The target is a DUF3970 domain-containing protein from Bacillaceae: MKGESIMKVEIKKFELIEMYVEDKEYDVVNKEINKYRKQGFSATNPTTQYRHPGNEEDKTYWSKLTKKVEII

The starting binder is a nanobody: EVQLVESGGRLVRTGGSLRLSCAASGRTSGIYTMGWFRQAPGKEREVVAAILASSGTKMHADFVKGRFTISRDNAKNTVYLQMNSLKPEDTAVYYCAAFADSSSGGIESYWGQGTQVTVSS

The site centres on a target strand running from Glu15 to Glu22. Around it lie the target's helical Lys35, Tyr36 and Gln39, its strand residues Gln49, Trp62, Lys67 and Val69, and its loop residues Phe41, Arg51 and Ile71. The nanobody uses all three CDR loops and part of its framework, numbered here sequentially rather than by an antibody scheme. All structures and outcomes are computed, so experiments might tell a different story. Each mutant is built on and compared with the incumbent, the best design so far.

We begin with I107L in CDR3, where the isoleucine rests against the target's Tyr20, Glu22 and Trp62. The edit is expected to leave affinity about the same, and the start remains the incumbent. Leucine loses the target's Glu22 but gains a backbone hydrogen bond with its Gln49, apparently an even trade.

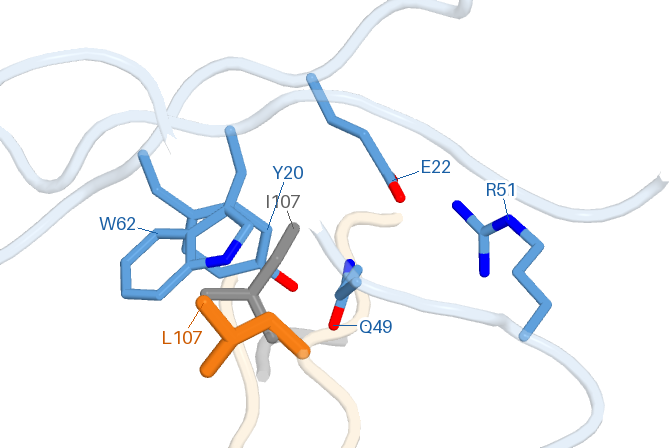
I107L is shown with the old side chain in gray, the new in orange, and target Tyr20, Glu22, Gln49, Arg51 and Trp62 in blue. Each close-up shows one of several predicted models, with close polar atoms joined by dashes; the text counts only contacts that most of the models share.

T33L replaces a CDR1 threonine that hydrogen-bonds to the backbone of target Glu18. This mutant is predicted to perform worse than the incumbent. It cannot be placed reliably on the target, but leucine lacks a hydroxyl, so losing that bond is a likely cause.

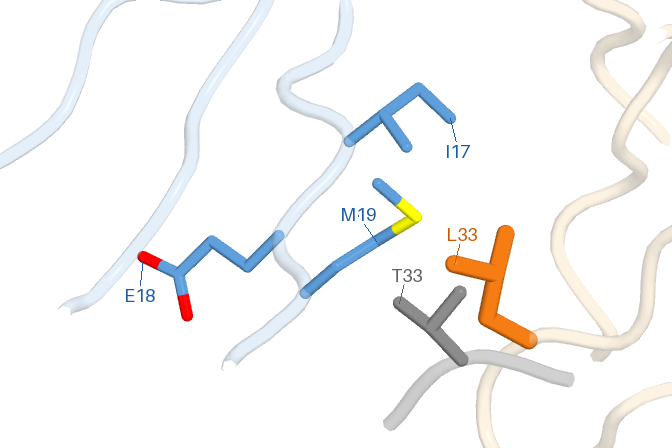
T33L is shown with target Ile17, Glu18 and Met19.

L52F and G105S come together. Leu52 in CDR2 lies against target Glu15 and Ile17, while Gly105 in CDR3 has no consistent partner. Here is what the pair does in the model: it lowers affinity. No dependable structure emerges, and neither edit can be blamed individually.

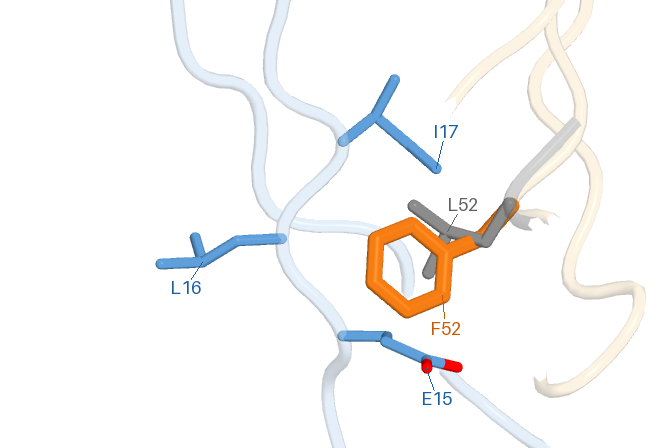
L52F is shown with target Glu15, Leu16 and Ile17.

T33D puts a charge where the binder's Thr33 bonds to the target backbone. Under this edit, predicted affinity moves sharply downward. The binding geometry is uncertain, but a carboxylate cannot donate a hydrogen bond as the hydroxyl can, and target Glu18 may repel it.

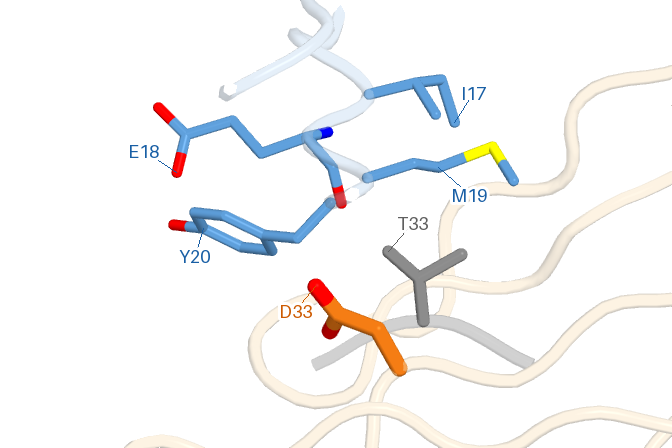
T33D appears beside target Ile17 through Tyr20.

F99L changes a CDR3 ring that presses on target Met19 and Tyr20. It is expected to lower affinity greatly. The model settles on no clear arrangement; leucine, though hydrophobic, probably cannot replace the ring's broad face.

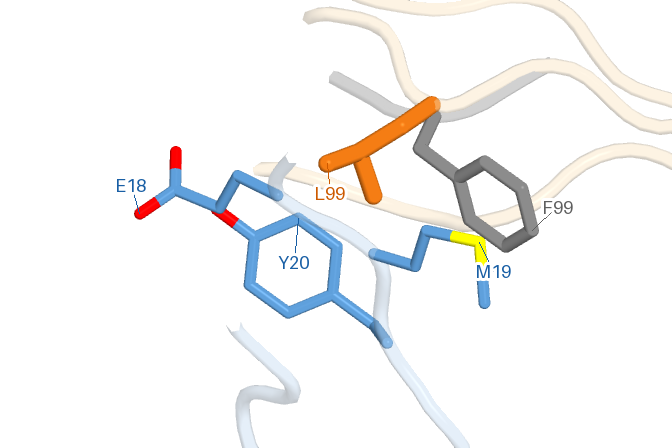
F99L is laid onto the earlier design's pose beside target Glu18, Met19 and Tyr20.

T33N offers the backbone of target Glu18 a neutral amide in place of threonine's hydroxyl. The mutant performs worse than the incumbent in the prediction. Its contacts are uncertain, but the result suggests that polarity is not enough without threonine's reach and shape.

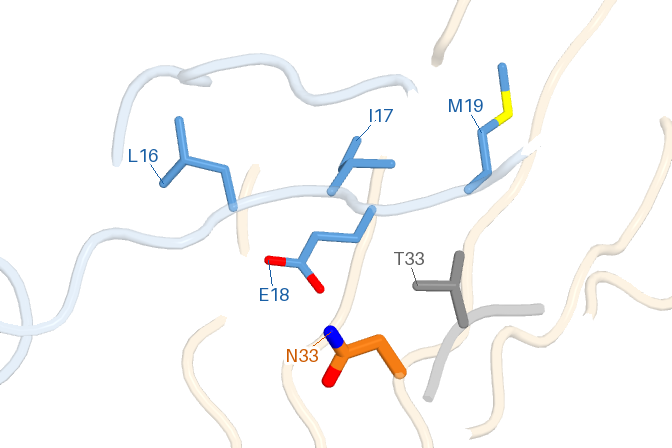
T33N appears beside target Leu16 through Met19.

K58A trims a CDR2 lysine that only grazes target Val69. Its modelled effect is a large rise in affinity, and this mutant becomes the incumbent. Alanine grazes the same residue. Elsewhere, binder Met59 loses target Val69, and binder Glu44 comes near the like-charged target Glu32. These contacts do not explain the gain.

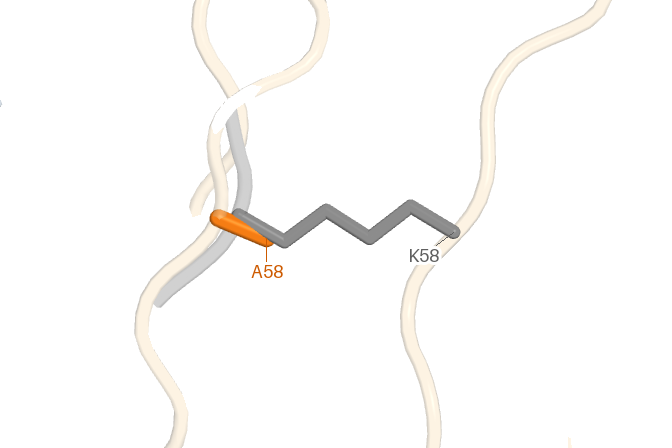
K58A is shown with no target residue close enough to draw.

S55Y and T57Y enlarge two CDR2 residues that both hydrogen-bond to target Glu15; the threonine also leans on that glutamate and on target Val69. Under the pair, computed affinity falls steeply. Binder Tyr55 finds no lasting contact, while Tyr57 lies against target Glu15 and Ile71. Losing both hydrogen bonds probably outweighs a new backbone bond between binder Ile107 and target Gln49.

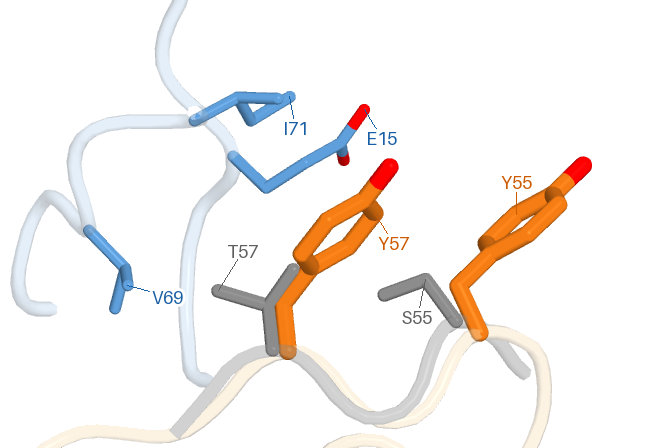
S55Y and T57Y are shown with target Glu15, Val69 and Ile71.

T33N returns, now alongside Ala58, again replacing the hydroxyl that bonds to target Glu18. It is expected to lower affinity substantially. With no trustworthy placement to inspect, the simplest reading is that this incumbent needs the threonine too.

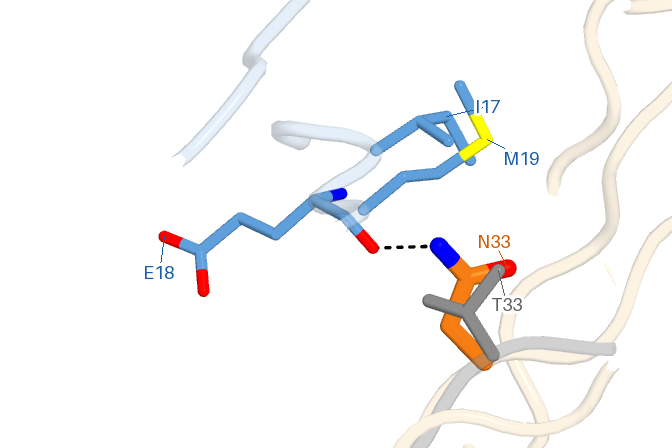
T33N is shown with target Ile17, Glu18 and Met19.

S55T adds a methyl group to the serine that bonds to target Glu15. The mutant is predicted to perform on par with the incumbent and is not carried forward. Threonine keeps the bond and adds some packing against the glutamate, suggesting that either small hydroxyl residue will serve.

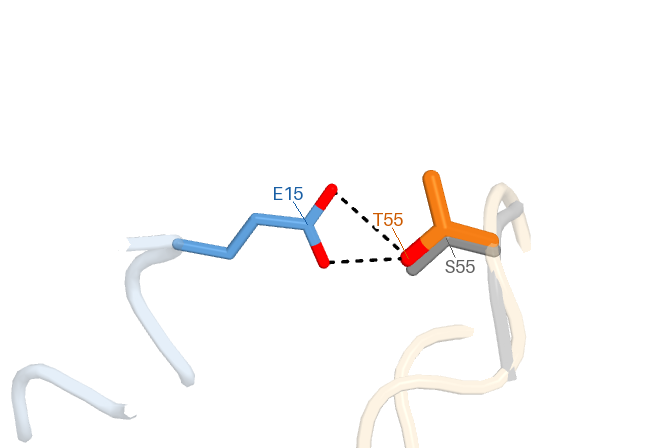
S55T appears beside target Glu15.

T57Y now comes alone, replacing the threonine that bonds to target Glu15 and touches Val69. In the model, it lowers affinity. The ring reaches target Glu15 and Ile71 without a hydrogen bond, and binder Ser55 loses its own bond to that glutamate. New contacts from binder Val47 to target Met19 and binder Ile107 to target Gln49 apparently cannot compensate. Notice that a bulky edit can disturb an unedited neighbour.

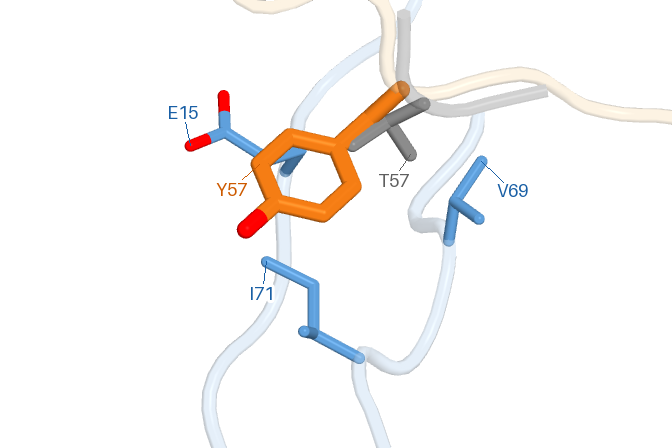
T57Y is shown with target Glu15, Val69 and Ile71.

Next, the same T57Y is paired with M59F, at a CDR2 methionine nestled among target Ile17, Phe41 and Lys67. Predicted affinity moves far downward. Both bonds to target Glu15 again disappear, and the new phenylalanine keeps target Phe41 and Lys67 but loses Ile17. Since T57Y alone costs less, M59F probably adds harm here, perhaps because a rigid ring fits less well than a flexible chain.

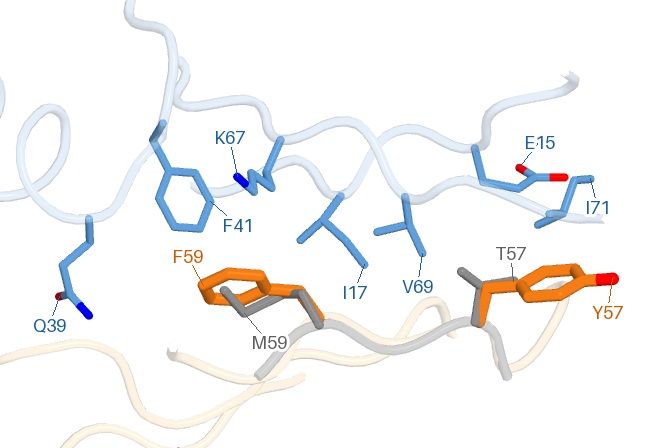
T57Y and M59F appear among target Glu15, Ile17, Phe41, Lys67 and Ile71.

A50K lengthens a CDR2 alanine in slight contact with target Ile17. The edit is expected to lower affinity severely. No reliable complex results; plausibly, a long charged chain has neither room nor a partner near the target's hydrophobic Ile17, Met19 and Phe41.

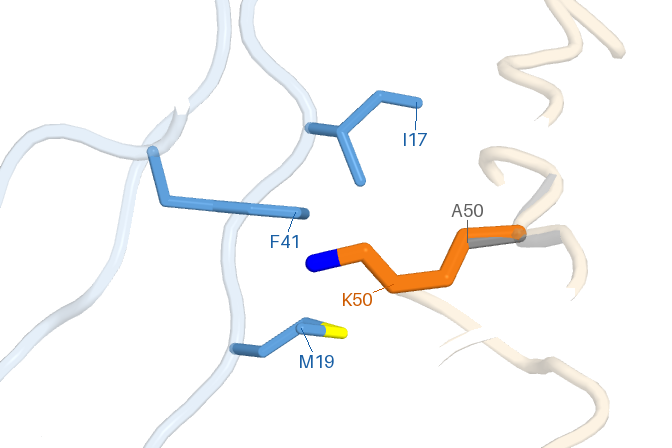
A50K is laid onto the earlier design's pose beside target Ile17, Met19 and Phe41.

F99A removes the ring that, in this incumbent, sits on target Met19. The mutant is predicted to perform far worse. Its position on the target is unresolved, but alanine, like leucine, probably leaves too much of this patch uncovered.

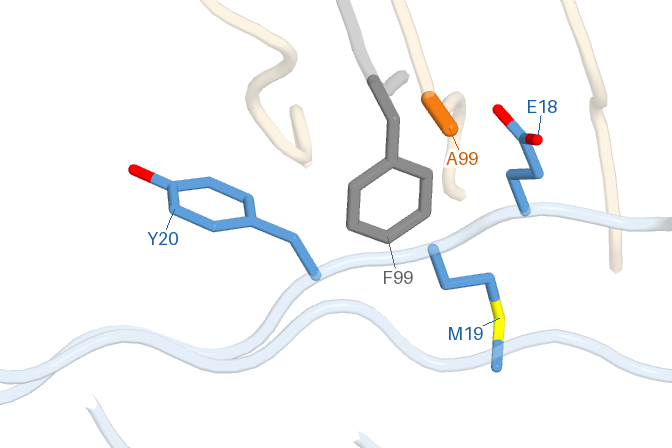
F99A is shown with target Glu18, Met19 and Tyr20.

Y32N shrinks a CDR1 tyrosine lying against target Glu18 and Tyr20. Its computed effect is to raise affinity, so it joins K58A in the incumbent. Asparagine only brushes target Tyr20, but binder Asp101 now hydrogen-bonds to that tyrosine, binder Val47 meets target Met19, and binder Ile107 gains a backbone bond with target Gln49. Removing the ring may let the surrounding interface settle.

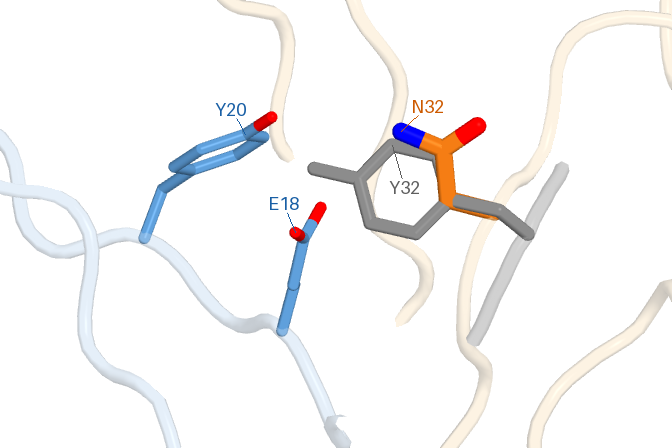
Y32N appears beside target Glu18 and Tyr20.

F99L is tried on this new incumbent, whose Phe99 covers target Met19 and Tyr20. Modelled affinity drops a long way. Again there is no convincing pose, and the need for the ring seems to persist through edits elsewhere.

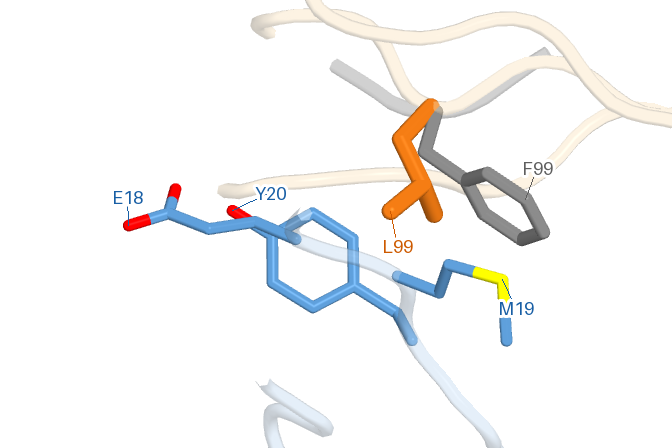
F99L is overlaid on the earlier design's pose with target Glu18, Met19 and Tyr20.

N32D gives a negative charge to the residue brushing target Tyr20. It is expected to lower affinity. Aspartate holds no stable target contact. Being nearly the size of asparagine, it probably suffers from its charge, perhaps through repulsion by target Glu18 or binder Asp101.

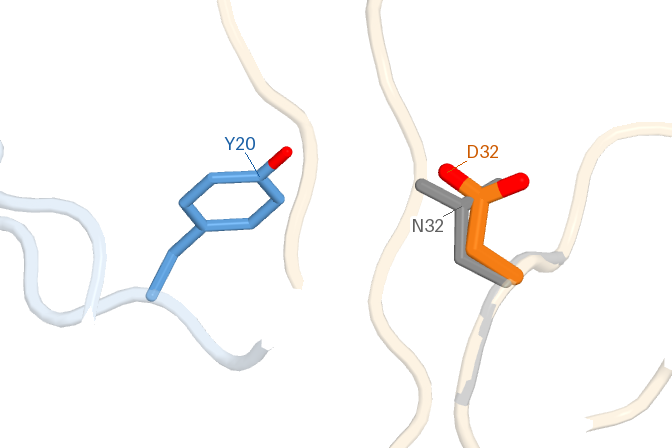
N32D appears beside target Tyr20.

D101L and G106L put two leucines into CDR3, where Asp101 hydrogen-bonds to target Tyr20 and Gly106 skims target Gln49 and Trp62. The mutant is predicted to perform better than the incumbent and replaces it. Leu101 rests on target Tyr20, and Leu106 on target Gln49 and Arg51. Binder Asn32 takes over hydrogen bonding to that tyrosine, while binder Val47 loses target Met19. Added packing is a likely reason, though the credit cannot be divided between the edits.

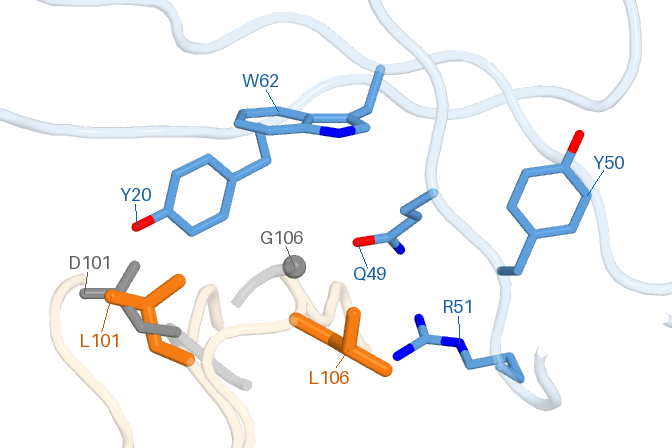
D101L and G106L are shown with target Tyr20, Gln49, Tyr50, Arg51 and Trp62.

The best design overall carries Y32N, K58A, D101L and G106L. Its interface is modelled with confidence, and it is predicted to bind far better than the start.

Its sequence is: EVQLVESGGRLVRTGGSLRLSCAASGRTSGINTMGWFRQAPGKEREVVAAILASSGTAMHADFVKGRFTISRDNAKNTVYLQMNSLKPEDTAVYYCAAFALSSSGLIESYWGQGTQVTVSS

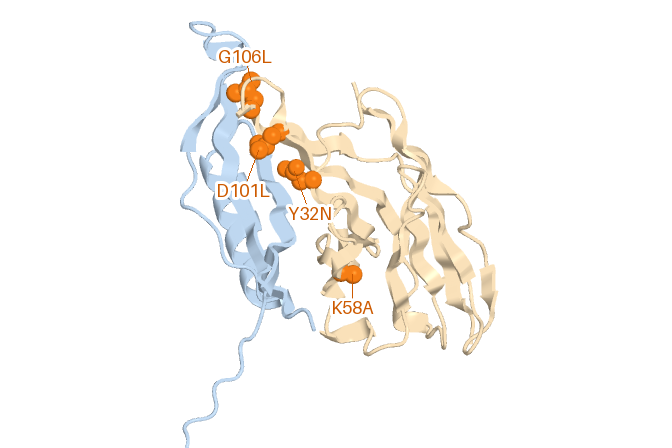
The whole final complex has the target in pale blue, the binder in pale orange, and side chains that differ from the start as orange spheres.

The predictions favor a binder that fits closely along the target strand from Glu15 to Glu22. That means threonine at binder position 33 for the backbone of target Glu18, phenylalanine at 99 over target Met19 and Tyr20, and small hydroxyl residues at 55 and 57 for target Glu15. Binder Leu52 and Met59 cover target Ile17, while the framework's Phe37 and Val47, never varied, meet the target helix.

Around this core, the predictions prefer a binder with neutral asparagine at 32, alanine over lysine at 58, leucines at 101 and 106 taken together, and isoleucine or leucine at 107. They argue against tyrosines beside target Glu15, aspartate at binder positions 32 or 33, lysine at 50, and trading the ring at 99 for a smaller aliphatic side chain.